Side-chain swaps in a minibinder directed at a sigma-70 factor

The target was a sigma-70 family RNA polymerase sigma factor from the Terrabacteria group, possibly a single domain of it. Such factors direct bacterial RNA polymerase to promoters. The site was a mostly helical surface, with adjoining loops, that mixed nonpolar and charged side chains.

Target sequence: MNDAEYAQVVVMFEELASLPGGDARCERLRTQLIESCLPLTRHIALRYRGRGQAHEDLVQAASVGLVSAVNRFDLAKGKDFLAFAIPTMMGEVRKHFRDRGWD

Starting minibinder, 86 residues: EDEVVVLILIRDRGKHSYREVFMSPSKARRYVKEIIREVKRENPDIRKSVIYIPDDSLYIIILKHKDLEVVIIILAPPDELEEILQ

A model of the two together, with the target as the first chain:
Amino acid sequence: MNDAEYAQVVVMFEELASLPGGDARCERLRTQLIESCLPLTRHIALRYRGRGQAHEDLVQAASVGLVSAVNRFDLAKGKDFLAFAIPTMMGEVRKHFRDRGWD
Amino acid sequence: EDEVVVLILIRDRGKHSYREVFMSPSKARRYVKEIIREVKRENPDIRKSVIYIPDDSLYIIILKHKDLEVVIIILAPPDELEEILQ
């Protein structure tokens, strides 16, 4: 992800916050937001490499967290999206390890 | 020694910027300290907050003053995070 891409993420969250609930544009914006932030899931997955789970499985777990973060993020609370999303994605990866009964 | 990722998010007078940098843990420590030092030099009254999430070994550094906010997120292997921030 580069600087221009993150600037668009911010704009899309601002647009999303301006729309009424149930507007069809909301789902398109959420999809675009998730797609724009997918590279971050690879950064999260790399943090847990070498612990016996396949890289793509970790990316998938982090993506669950990303989707959750996009759906739950509240722009009005004044917090940066990534400061909210990163812990959320890491939480899903840790849950993935617990659910697999690993060790 | 694996590389870490440093994410730097800046909001300045309504303008947003984003940077991600891959570097060794020792270089990351120097890099983060230099960013903090420079930001404090230019903004002597800036407030620094550190958020440490023990279960994830995650550090988030927030430097905030008026219309300026700098957020630094360090994605490091758990064992190396403390070294970076010393």
């Amino acid at each position: 992800m580069n600087d221009a891409e993150y600037a668009q993420v911010v704009v899309m969250f601002e647009e999303l916050a301006s729309l009424p609930g149930g507007d069809a544009r909301c789902e398109r914006l959420r999809t675009q937001l998730i797609e724009s932030c997918l590279p971050l899931t690879r950064h999260i997955a790399l943090r847990y490499r070498g612990r016996g789970q396949a890289h793509e499985d970790l990316v998938q777990a982090a993506s669950v967290g990303l989707v959750s973060a996009v759906n739950r993020f509240d722009l009005a609370k004044g917090k940066d999206f990534l400061a909210f999303a990163i812990p959320t994605m890491m939480g899903e990866v840790r849950k993935h390890f617990r659910d697999r009964g690993w060790d | 020694e694996d590389e870490v990722v440093v994410l730097i998010l800046i909001r300045d007078r309504g303008k947003h910027s984003y940077r991600e940098v891959f570097m060794s843990p020792s270089k990351a420590r120097r890099y983060v300290k230099e960013i903090i030092r420079e930001v404090k030099r230019e903004n002597p009254d800036i407030r620094k907050s550190v958020i440490y999430i023990p279960d994830d070994s995650l550090y988030i550094i927030i430097l905030k003053h008026k219309d300026l906010e700098v957020v630094i997120i360090i994605l490091a292997p758990p064992d190396e995070l403390e070294e970076i921030l010393q």

All structures and binding outcomes described here were computed, and none was measured. Each variant was made from the best design so far, called the template, and compared with it. Swaps always refer to the binder, and were carried forward only where a new template is named.

1. The first variant combined Glu20Arg/Phe22Val/Pro78Leu. Glu20 and Phe22, on the second strand, had rested against target His43, with Glu20 also hydrogen bonding to it, while Pro78 had grazed target Arg47 and Arg51. Predicted engagement with the target faded. No reliable pose emerged, so the cause was uncertain, although both partners of His43 had been altered at once.

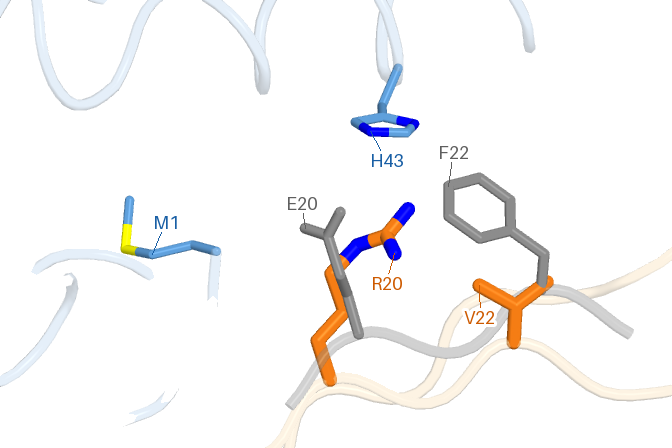
Glu20Arg/Phe22Val near target Met1 and His43, with old side chains in gray, new ones in orange and target residues in blue. These views use one predicted model apiece and draw its polar contacts as dashes; a bond that most other predictions lack is treated as absent in the text.

2. Ser57Glu/Ala76Gln replaced two strand residues that had formed backbone hydrogen bonds with target Arg47. Once the swaps were made, the predicted interaction stayed about level with the template's. The complex could not be modelled with confidence, and neither swap could be judged separately.

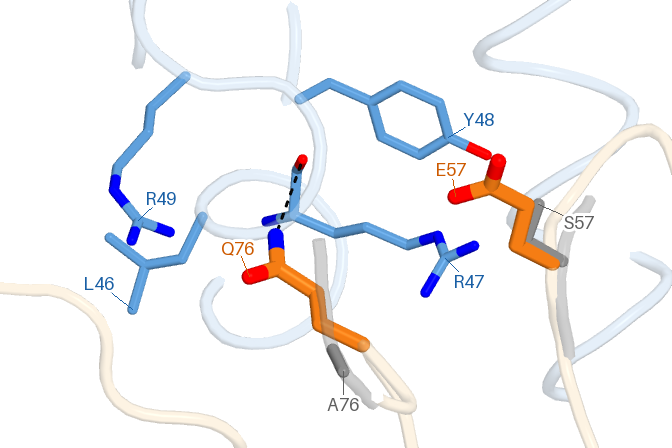
Ser57Glu/Ala76Gln beside target Leu46, Arg47, Tyr48 and Arg49.

3. In Tyr18Leu/Pro78Leu, the outgoing tyrosine had lain against target Met1, Asn2, Tyr6 and Leu82 and made a backbone hydrogen bond with Asp3, whereas the proline was peripheral. This binder was predicted to underperform the template, and its placement was uncertain. Leucine may have covered less surface than the ring, but Pro78Leu, shared with the first variant, could also have been responsible.

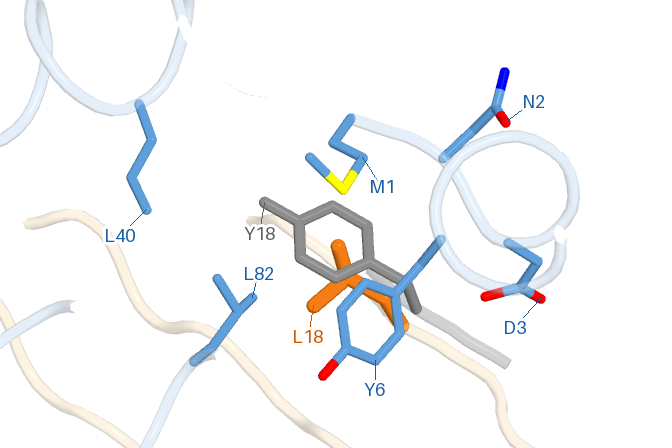
Tyr18Leu among target Met1, Asn2, Asp3, Tyr6 and Leu82.

4. Val5Leu/His16Tyr altered the first two strands, where Val5 had brushed target His43 and His16 had contacted target Val10. Predicted recognition improved, and the variant became the template. Leu5 remained marginal, but Tyr16 spread across target Tyr6, Ala7 and Val10. Elsewhere, binder Leu75 reached target Met90, while binder Asp56 and Ser57 lost their backbone bonds to target Arg47. The larger ring plausibly covered the first target helix better, though it was not tested alone.

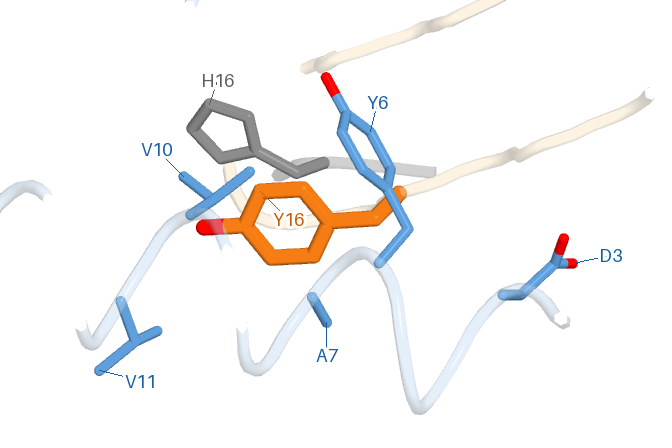
His16Tyr beside target Tyr6, Ala7 and Val10.

5. Glu20Met removed the carboxylate that had hydrogen bonded to target His43. The model estimated that this greatly diminished binding, and it found no dependable pose. Methionine has comparable length but accepts hydrogen bonds poorly, which suggested that the histidine needed a polar partner.

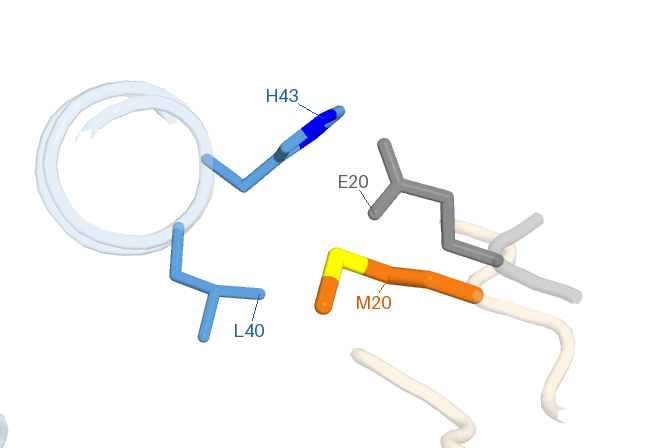
Glu20Met near target Leu40 and His43.

6. Ser57Glu was next made alone, at a fourth-strand position that now lacked any steady target contact. Predicted engagement intensified, and this variant became the template. Glu57 formed salt bridges with target Arg47 and Arg51, while binder Phe22 settled against target Leu46 and Arg47. A long acidic side chain apparently reached positive charges that serine could not. Its earlier neutral result might have reflected the accompanying Ala76Gln or the different template.

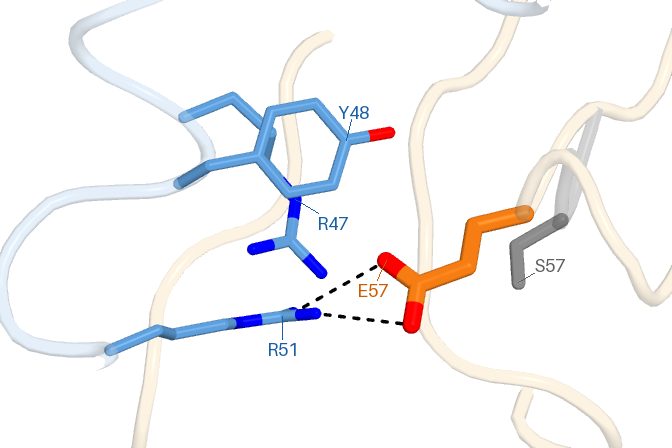
Ser57Glu with target Arg47, Tyr48 and Arg51.

7. Ile73Val shortened a fifth-strand residue that had leaned on target Ile86. With this swap, the predicted interaction was severely undermined. Valine still touched Ile86, but the salt bridge from binder Arg11 to target Glu14 disappeared, as did the backbone bond from binder Asp55 to target Arg94. An underfilled nonpolar contact may have loosened the seating of the whole sheet.

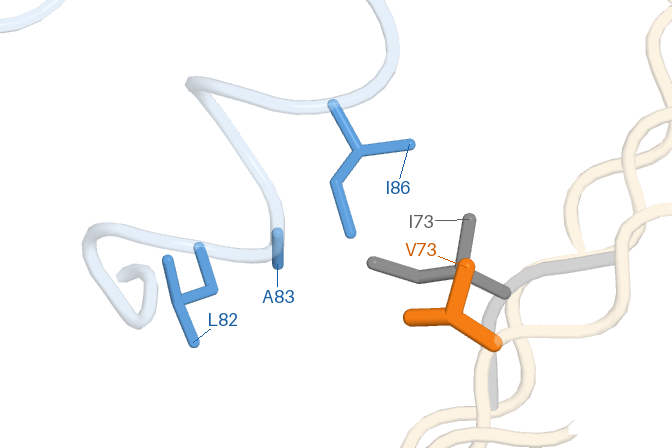
Ile73Val facing target Leu82, Ala83 and Ile86.

8. Glu20Ser/Ile73Arg changed both the partner of target His43 and the residue resting on target Ile86. The resulting binder fell far short of the template in predicted binding. Ser20 kept a hydrogen bond to His43 but no longer packed against it, and Arg73 lay on target Leu82 and Ile86. Placing a charge on this nonpolar patch was probably costly, although the shorter serine may have contributed.

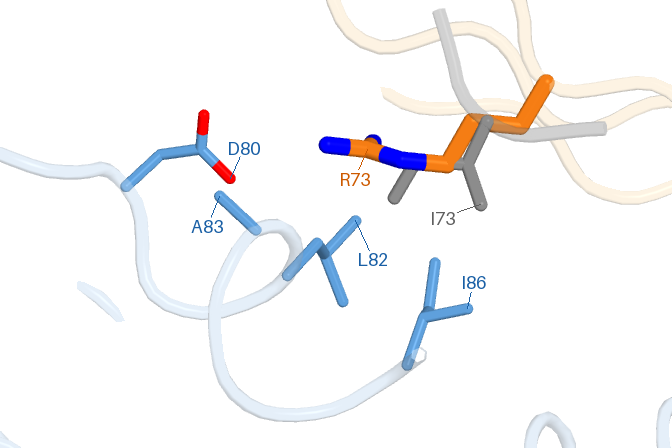
Ile73Arg near target Asp80, Leu82, Ala83 and Ile86.

9. Ile73Phe put an aromatic ring in place of the isoleucine on target Ile86. Recognition was predicted to improve, and the variant became the template. Phe73 covered target Ala83, Ile86 and Pro87; binder Leu7 also gained target Leu40, and binder Glu57 paired with target Arg94. The flat, uncharged ring seemed to fill space that isoleucine and valine had left open.

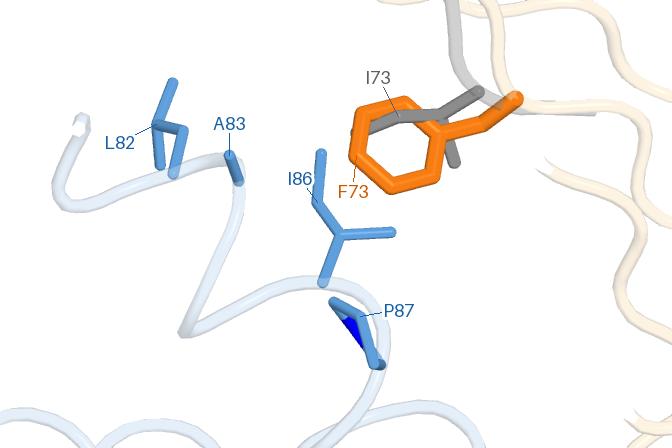
Ile73Phe against target Leu82, Ala83, Ile86 and Pro87.

10. Glu1Gly/Glu42Lys/Glu69Gln removed three acidic residues, of which only the terminal Glu1 had even skimmed the target, at Arg49. By the model's estimate, binding diminished. Gly1 stayed marginal, Lys42 made no steady contact and Gln69 just brushed target Asp80. These contacts did not explain the loss, although a less negative binder might have suited the arginine-rich edge of the site less well.

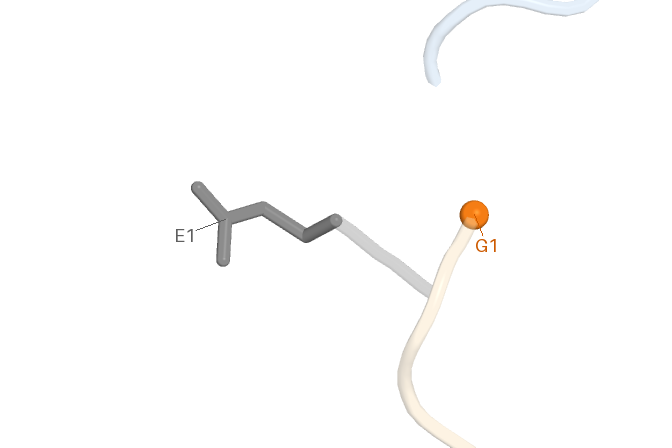
Glu1Gly, with the old binder laid onto the new pose and no target residue near enough to draw.

11. In Ser17Ile/Asp55Glu/Glu69Gln, the serine had grazed target Asp3 and Tyr6, the loop aspartate had made a backbone hydrogen bond with target Arg94, and the glutamate had no steady partner. Engagement was expected to fade. Ile17 and Glu55 reproduced the old contacts, Gln69 skimmed target Asp80, and binder Leu58 gained target Met90, leaving no evident cause. Glu69Gln was shared with the preceding variant but was never isolated.

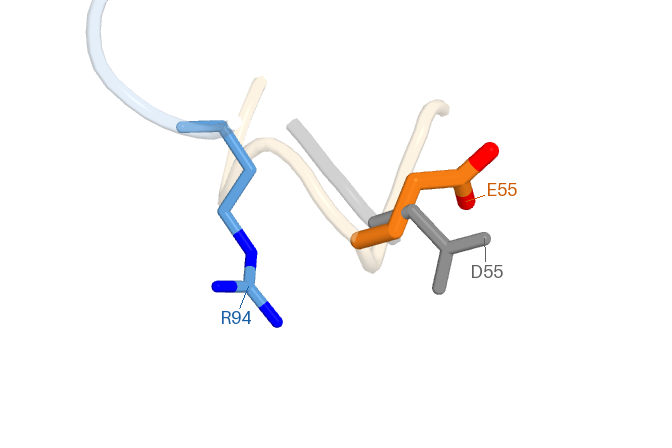
Asp55Glu beside target Arg94.

12. Leu9Val trimmed a first-strand side chain that had nestled among target Tyr6, Leu82 and Ala83. Once it was made, the modelled interaction weakened. Val9 retained only Tyr6, and binder Leu7 lost target Leu40, as did binder Arg11 its salt bridge to target Asp80. Valine was presumably too short to span the gap between the target helices.

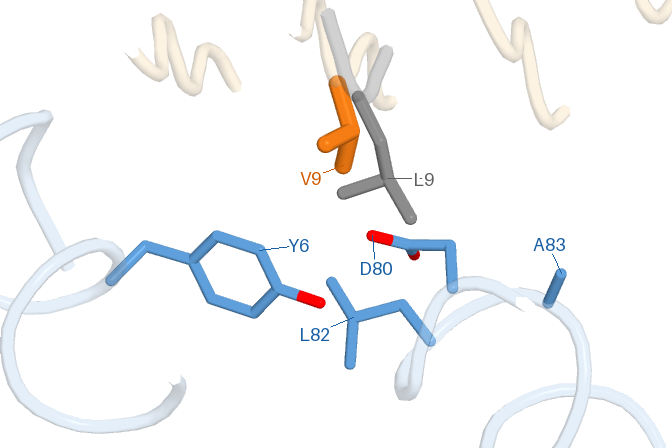
Leu9Val among target Tyr6, Asp80, Leu82 and Ala83.

13. Phe73Trp enlarged the ring that had covered target Ala83, Ile86 and Pro87. This binder was predicted to bind less well than the template. Trp73 touched target Leu82, Ala83 and Ile86 but left Pro87, while binder Leu7 lost target Leu40 and Ile86, and binder Leu9 lost target Leu82. The indole probably crowded its neighbours, suggesting an upper limit on useful size.

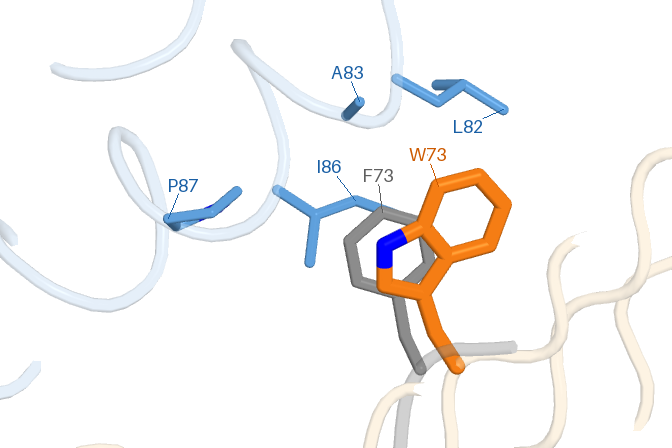
Phe73Trp against target Leu82, Ala83, Ile86 and Pro87.

14. Ile53Asn/Asp55Glu/Pro77Thr replaced a strand residue without steady contacts and two loop residues: Asp55, with its backbone bond to target Arg94, and Pro77, which had rested on target Arg47. Predicted recognition improved, and all three swaps entered the template. Asn53 found no partner, Glu55 kept the bond, Thr77 only grazed target Arg47 and Arg51, and binder Leu58 gained target Met90. That new contact and Asp55Glu had both appeared in the weaker eleventh variant, so the contacts did not account for the gain.

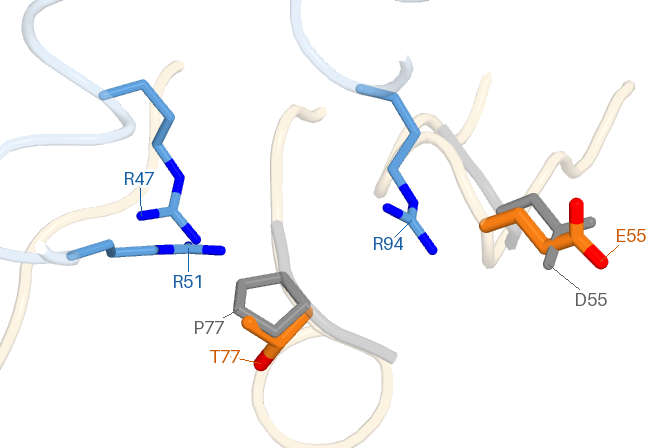
Asp55Glu/Pro77Thr near target Arg47, Arg51 and Arg94.

15. Glu57Ser/Phe73Ile restored two starting residues, replacing the glutamate paired with target Arg51 and the ring on target Ala83, Ile86 and Pro87. The model estimated a large drop in binding. Ser57 merely skimmed target Tyr48 and Met90, and Ile73 held only Ile86. Their shares of the loss could not be separated, but the result agreed with the benefit each forward swap had shown alone.

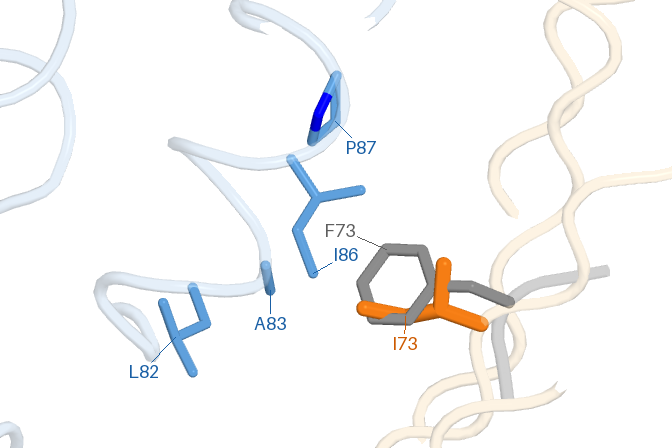
Phe73Ile facing target Leu82, Ala83, Ile86 and Pro87.

16. Leu9Val was repeated on the newer template, where the leucine still touched target Tyr6, Leu82 and Ala83. Predicted engagement remained roughly steady. Val9 again kept only Tyr6, while binder Tyr18 gained target Asn2 and binder Asp56 gained target Met90. Such adjustments may have compensated, so the cost of shortening this residue appeared to depend on the background.

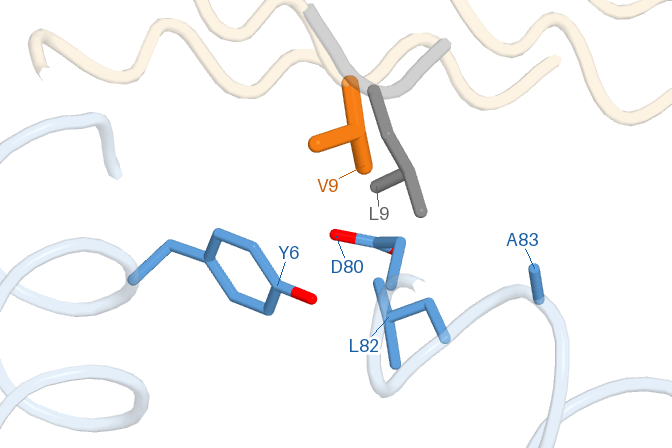
Leu9Val in the newer template, near target Tyr6, Asp80, Leu82 and Ala83.

17. Glu57Ala/Glu80Gln neutralised the partner of target Arg51 and a residue of the binder's second helix that had formed a salt bridge with target Arg47. After these swaps, the predicted interaction was greatly weakened. Ala57 scarcely reached target Tyr48 and Met90, and Gln80 offered Arg47 only a hydrogen bond. The loss of both charge pairs was the likely cause, though their separate costs were unknown.

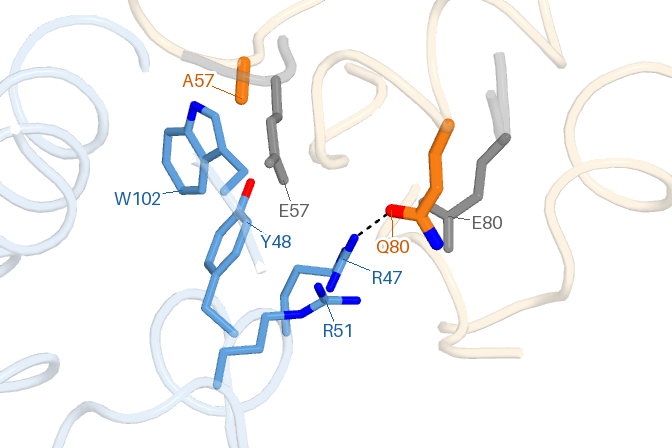
Glu57Ala/Glu80Gln near target Arg47, Tyr48 and Arg51.

The best design overall was the fourteenth variant, carrying Val5Leu/His16Tyr/Ile53Asn/Asp55Glu/Ser57Glu/Ile73Phe/Pro77Thr. It was predicted to bind far better than the starting design, and its interface was modelled with confidence.

Final sequence: EDEVLVLILIRDRGKYSYREVFMSPSKARRYVKEIIREVKRENPDIRKSVIYNPEDELYIIILKHKDLEVVIFILATPDELEEILQ

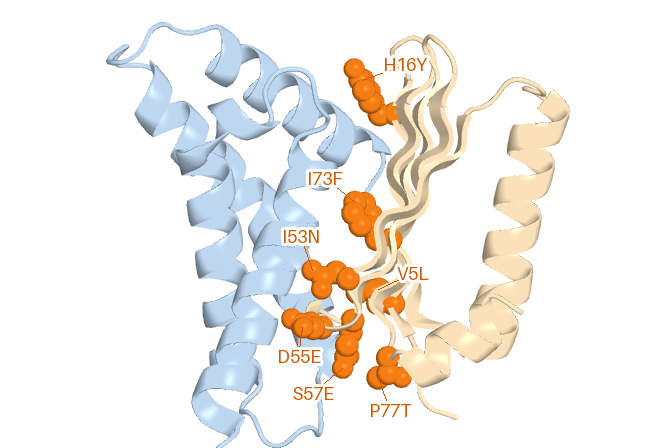
The final complex, with the target in pale blue, the binder in pale orange and side chains that differ from the start as orange spheres.

The predictions favored a nonpolar centre with polar partners around it. At binder position 73, phenylalanine suited target Ala83, Ile86 and Pro87 better than smaller or larger side chains. Binder Leu7, Leu9, Leu58 and Leu75 extended this packing over target Tyr6, Leu40, Leu82 and Met90, although valine was tolerated at position 9 in one background. Tyrosines at binder positions 16 and 18 covered the target's amino-terminal region, with support only from combined swaps.

Around that centre, the predictions favored glutamate at binder position 20 for target His43, at 57 for target Arg51 and, less directly, at 80 for target Arg47. Binder Arg11 paired with target Glu14 and Asp80, and the loop at binder positions 55 and 56 met target Arg94, but neither the arginine nor Asp56 was varied. The changes to avoid, on this computed evidence, were shrinking or overfilling position 73, probably placing a charge there, making position 20 nonpolar, and stripping the acidic residues that faced the target's arginines.